Side-chain changes in a minibinder against a DUF7739 protein

The target was a DUF7739 domain-containing protein from Streptomycetaceae.

Target sequence: MGIHWGEYTGHRSCRTTQQLATRLRLAGVGDTATIRTFLTALDGDYRDALTFTPSQAEQIKYALHLAVRRMRWFTLPGWRRLAILLANDAEHAAHNGGWTIE

Starting binder sequence: SEEEFERLNERHLKIALRIKEKYGKRVAVGLNEAALAIAVGAKSEEVAEKVREILKKEEGVEYVVIKNDESDLDEAFEAMREAAMKFIKKKAAQ

Structure prediction before any mutation:
Amino acid sequence: MGIHWGEYTGHRSCRTTQQLATRLRLAGVGDTATIRTFLTALDGDYRDALTFTPSQAEQIKYALHLAVRRMRWFTLPGWRRLAILLANDAEHAAHNGGWTIE
Amino acid sequence: SEEEFERLNERHLKIALRIKEKYGKRVAVGLNEAALAIAVGAKSEEVAEKVREILKKEEGVEYVVIKNDESDLDEAFEAMREAAMKFIKKKAAQ
């Protein structure tokens, strides 16, 4: 089972995004409601489509960039690359009316 | 093998997450996935010792634990990075 995150990230299995979410939690990317919702979606909990406003997508982009900086010393390059791809989709969403994920 | 590396890496990740969940804001926890090592910055020496007790019981887990009471998380991760790099370099020289 998987989710399509956008044109940069594409479709990813929930197992893969759950492993990323654990690493994001270790990197300390924030504890706001928006970030918790995003991390829960990465965990692969099945639900209806999620929507983030442009402002929320901007917050997620910033959190992912913080994680990429911190992960360069502590995680394999593949996980950092996935975080970068997600950050690109978050940035696109911030400039294009929001982020719908399903 | 690659499967063995991934299995060990997942085990290390679970241990790291367990430590973070137990001590919350009193620790910063990182995993050097290439070296299969866990790095912990603890806010007090008491917490650092408790974390060392946990980690030494985990067979085959490499680790470094420092006392670091830095409140800025970016600075805490940099201190942990520096300590972890020194540890890795010291091990490679053996």

All structures and binding effects described here came from calculation, not from experiment.

The first mutant, G30I, altered Gly30 in the binder's first strand, which only grazed target Phe74. The mutation was predicted to impair binding, and the starting sequence remained the working design. No reliable bound arrangement emerged; perhaps a side chain branching so near the backbone did not fit.

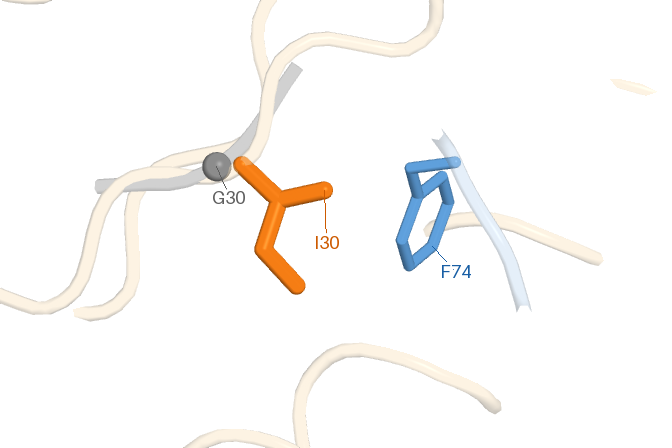
G30I is shown beside target Phe74, with the old residue in gray, the new side chain in orange and the target in blue. Only one of the repeated predictions is pictured each time, with dashes for its possible hydrogen bonds; a bond that most other predictions lack is treated as absent in the text.

E33W replaced the binder's loop residue Glu33, which formed a salt bridge with target Arg23, a backbone-to-backbone hydrogen bond with Phe74 and a hydrogen bond with Thr75, while resting against Thr75 and Leu76. Predicted affinity was lower. The complex could not be modelled with confidence, plausibly because a bulky, uncharged ring could not replace these polar interactions.

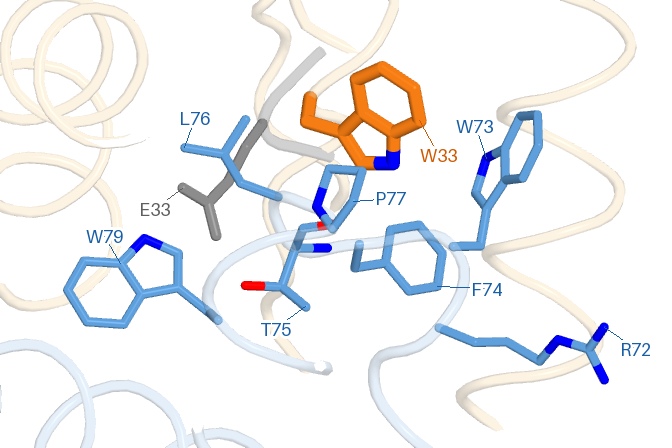
E33W is shown with target residues Arg72 through Pro77 and Trp79.

E33L put leucine in place of the same salt-bridging glutamate. It was disfavored by the calculation, and the binder's placement was uncertain. Leucine offered no charge to pair with target Arg23, a likely cost.

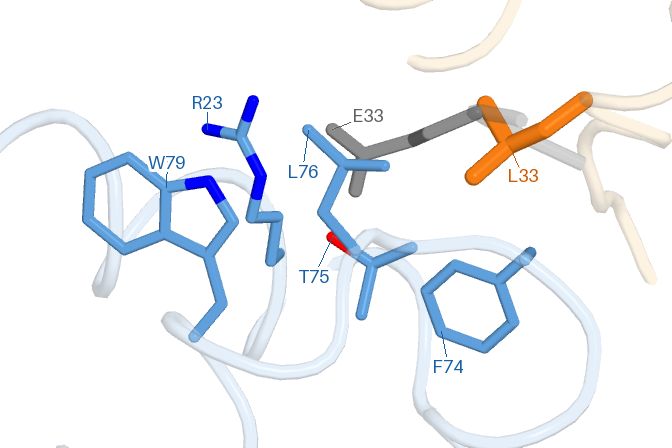
E33L is shown with target Arg23, Phe74, Thr75, Leu76 and Trp79.

G30L returned to the glycine at the edge of target Phe74. It was predicted to be neutral and was not kept. Leu30 packed against Phe74 and binder Leu17 gained contact with target Thr22, but binder Phe77 and Met80 lost their packing on Phe74. The leucine seemed to trade existing contacts for new ones.

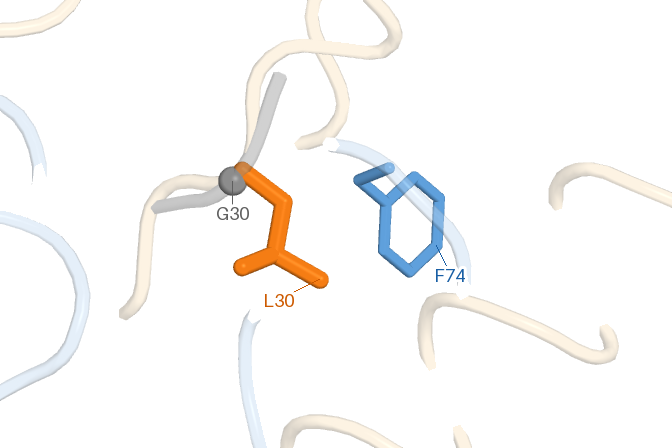
G30L is shown beside target Phe74.

E33Q changed the carboxylate that paired with target Arg23 into an amide. The mutation was predicted to be deleterious, and it yielded no trustworthy complex. Because glutamine nearly matches glutamate in shape, the result suggested that the negative charge mattered.

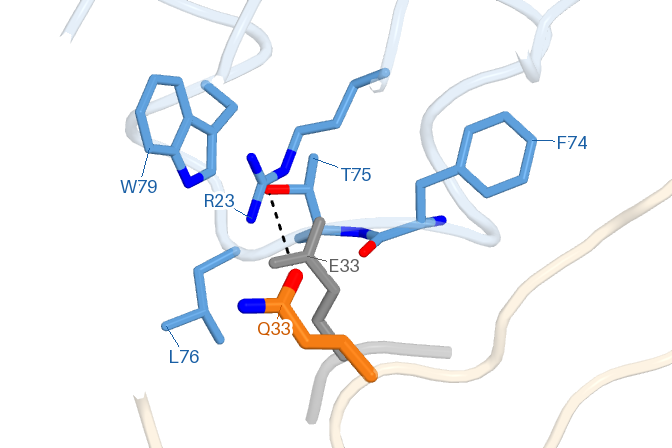
E33Q is shown among target Arg23, Phe74, Thr75, Leu76 and Trp79.

L73W enlarged Leu73 in the binder's third helix, which lay against target Arg70. Predicted affinity fell. No dependable structure was obtained, although the indole may have been too large for a space that accommodated leucine.

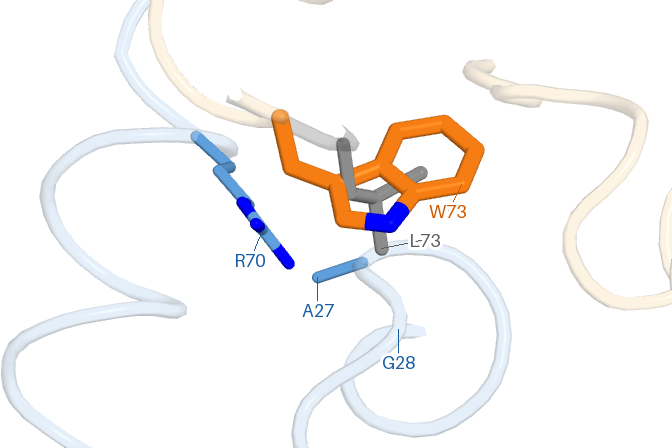
L73W is shown with target Ala27, Gly28 and Arg70.

E33M placed a flexible, nonpolar chain where Glu33 met target Arg23 and the Phe74 to Leu76 loop. It was predicted to impair binding, and the binding mode was unresolved. Length and flexibility apparently could not substitute for charge.

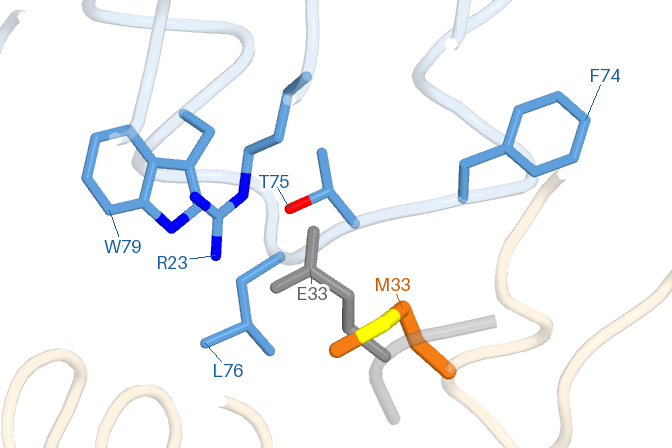
E33M is shown with target Arg23, Phe74, Thr75, Leu76 and Trp79.

L17I altered Leu17 in the binder's first helix, which lightly brushed target Thr22 and Leu26. Predicted affinity was essentially unchanged, so leucine stayed. Ile17 packed against both residues, but exchanging one hydrophobic isomer for another seemingly added little.

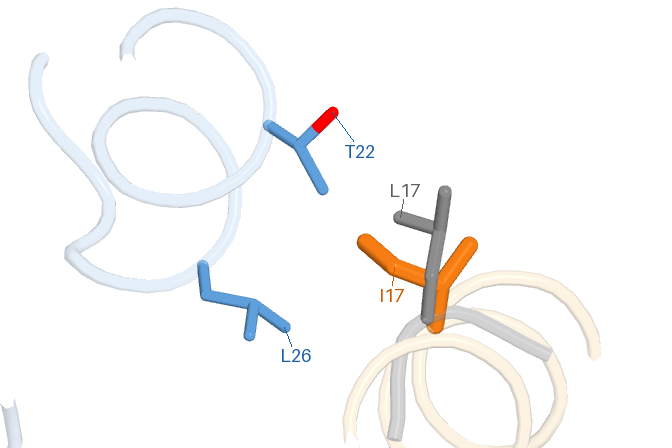
L17I is shown next to target Thr22 and Leu26.

E10L replaced Glu10, also in the first helix, which hydrogen-bonded to target Gln19. The mutation was predicted to be neutral and was set aside. Leu10 rested on Gln19, and binder Leu17 gained packing on target Thr22, so nonpolar contact may have offset the lost hydrogen bond.

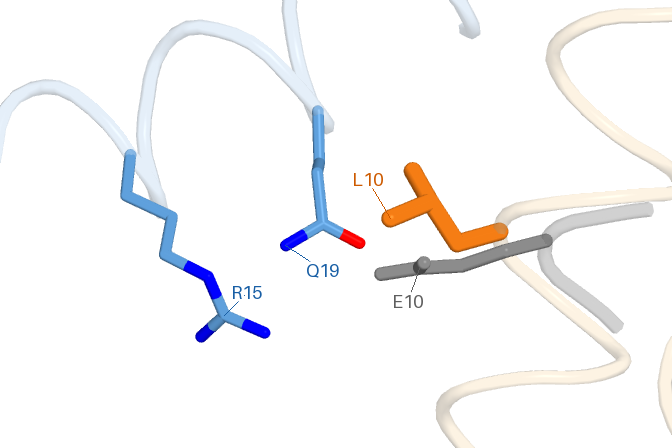
E10L is shown with target Arg15 and Gln19.

M85K changed Met85 in the binder's third helix, which had no persistent contact with the target. It was predicted to improve binding, and this mutant became the working design. Lys85 made no consistent contact either, so the contacts did not explain the gain.

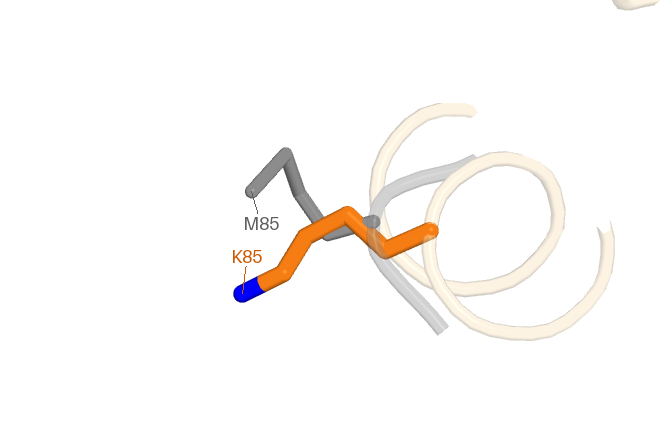
M85K is shown with no target residue near enough to be drawn.

E78L replaced Glu78 of the same helix, which had paired with target Arg72 in the starting complex but only skimmed Trp73 in the working design. The calculation showed no clear preference, and glutamate was retained. Leu78 likewise scarcely reached Trp73, probably burying too little surface to matter.

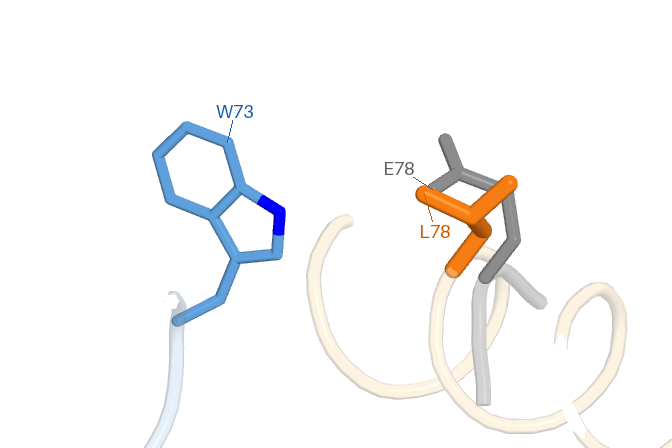
E78L is shown near target Trp73.

L31V shortened Leu31 in the binder's first strand, which made marginal contact with target Phe74 and Thr75. Predicted affinity was much higher, and the mutation joined M85K in the working design. Val31 touched the same residues just as lightly, while binder Asn9 lost a hydrogen bond to target Arg23. These contacts did not account for the gain; valine's smaller size and preference for strands may have helped the binder settle into place.

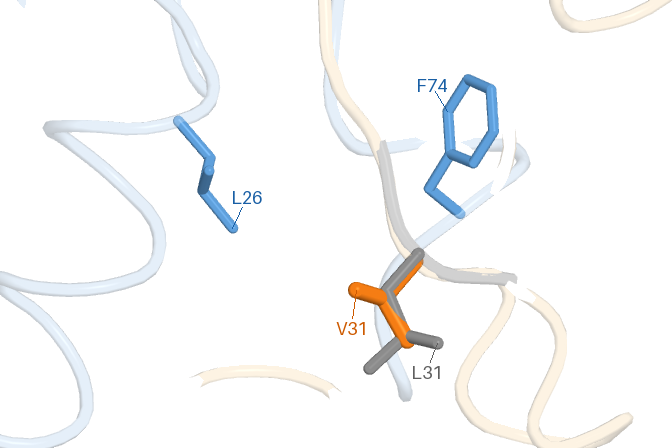
L31V is shown with target Leu26 and Phe74.

R81M replaced Arg81 in the binder's third helix, which lay against target Trp73 and Phe74. The mutation was predicted to be deleterious and was dropped. Met81 kept only the Trp73 contact, and binder Leu73 lost its packing on target Gly28. Arginine's longer reach and flat, cationic tip probably suited the two aromatic rings better.

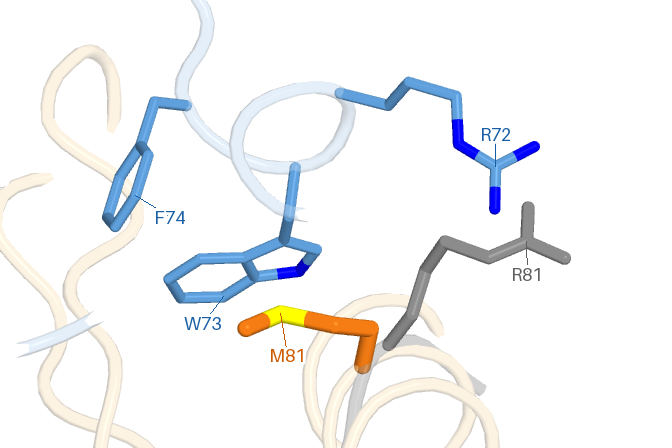
R81M is shown with target Arg72, Trp73 and Phe74.

V31W introduced tryptophan where Val31 grazed target Phe74 and Thr75. It was strongly disfavored by the calculation, and valine stayed. The binder could not be placed reliably. Together with the advantage of valine over leucine, this suggested that the position had little room.

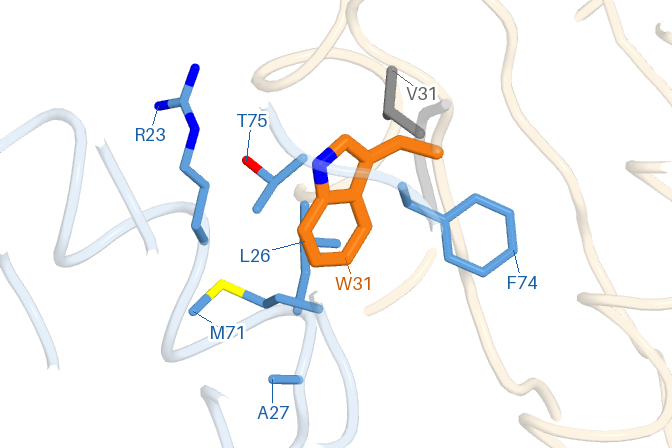
V31W is shown among target Arg23, Leu26, Ala27, Met71, Phe74 and Thr75.

A34P altered the binder's loop residue Ala34, which just reached target Leu76. It was predicted to be neutral and was not carried forward. Pro34 packed against Leu76, but the added contact may have been too modest to count, or was balanced by the constraint on the loop.

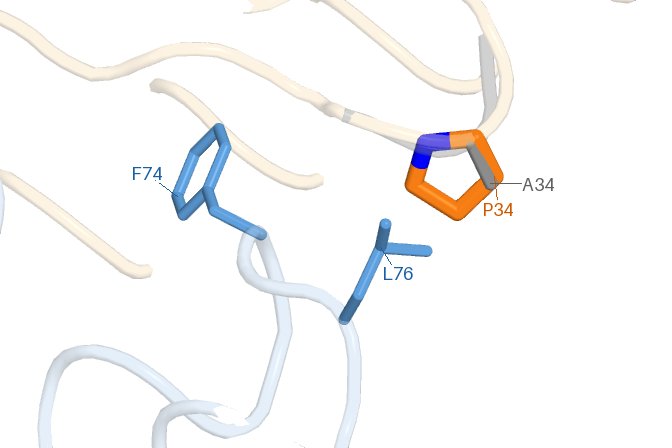
A34P is shown beside target Phe74 and Leu76.

G30A added a methyl group to Gly30, still in only glancing contact with target Phe74. The mutation was predicted to be highly beneficial and entered the working design. Ala30 packed against Phe74, binder Leu13 gained packing on target Thr22, and binder Arg81 formed hydrogen bonds to the backbone of target Arg70 and Arg72, although Glu33 lost its hydrogen bond to target Thr75. The methyl probably filled a small gap without the crowding that isoleucine or leucine may have caused in the starting sequence.

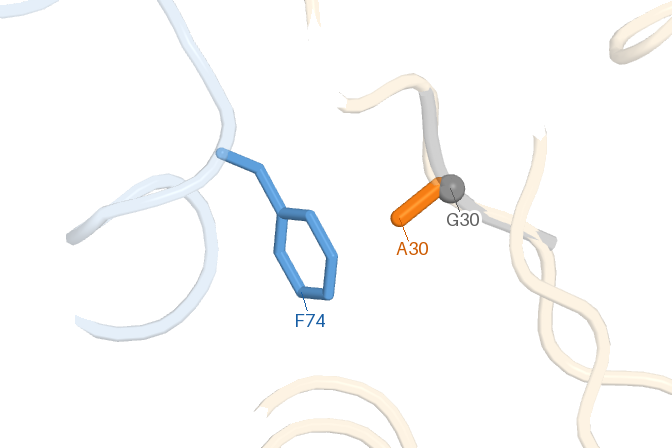
G30A is shown next to target Phe74.

E33D shortened Glu33, which now formed a salt bridge with target Arg23, hydrogen-bonded to the backbone of Phe74 and Leu76, and rested against Thr75 and Leu76. Predicted affinity was much lower, and glutamate was kept. Asp33 preserved all these interactions, and binder Leu13 gained contact with target Gln19, but binder Asn32, Ala39 and Leu73 lost their packing on target Trp73, Phe74 and Gly28, respectively. Holding the salt bridge with a shorter side chain may have pulled the binder out of alignment elsewhere.

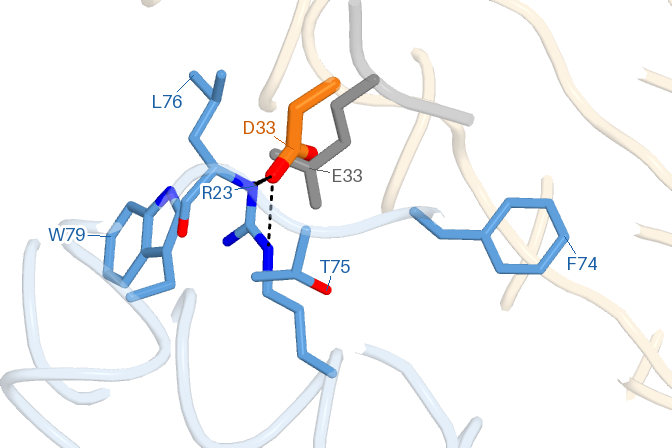
E33D is shown with target Arg23, Phe74, Thr75, Leu76 and Trp79.

The best design of the series was G30A+L31V+M85K, with a confidently modelled interface and much higher predicted affinity than the starting binder.

Final binder sequence: SEEEFERLNERHLKIALRIKEKYGKRVAVAVNEAALAIAVGAKSEEVAEKVREILKKEEGVEYVVIKNDESDLDEAFEAMREAAKKFIKKKAAQ

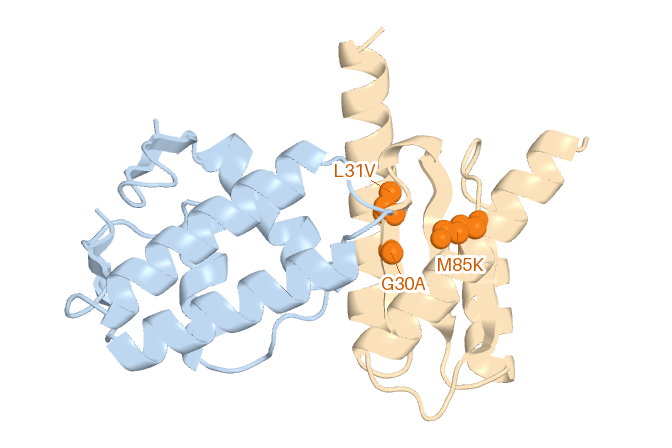
The final complex is shown with the target in pale blue, the binder in pale orange and the side chains of G30A+L31V+M85K as orange spheres.

Overall, the predictions favored a binder that fitted closely around target Trp73 and Phe74 and met the nearby arginines with acidic side chains. Binder position 33 called for glutamate opposite target Arg23, apparently for both charge and length, and position 81 did better with arginine than methionine against the aromatic pair. The first strand favored compact residues, alanine at 30 and valine at 31. Lysine was preferred at 85 and lay against target Trp73 in the final model, though it had no such stable contact when introduced.

In that model, binder Asp74 paired with target Arg69 and Arg70, binder Phe77 packed against target Ala27, Arg70 and Phe74, and binder Leu13, Ala16 and Val29 covered the target helix bearing Thr22, Arg23 and Leu26; none of these positions was varied. Binder positions 10, 17, 34 and 78 tolerated the substitutions tried without predicted gain. The calculations argued against tryptophan at 31 or 73, isoleucine at 30, methionine at 81 and every tested replacement of Glu33.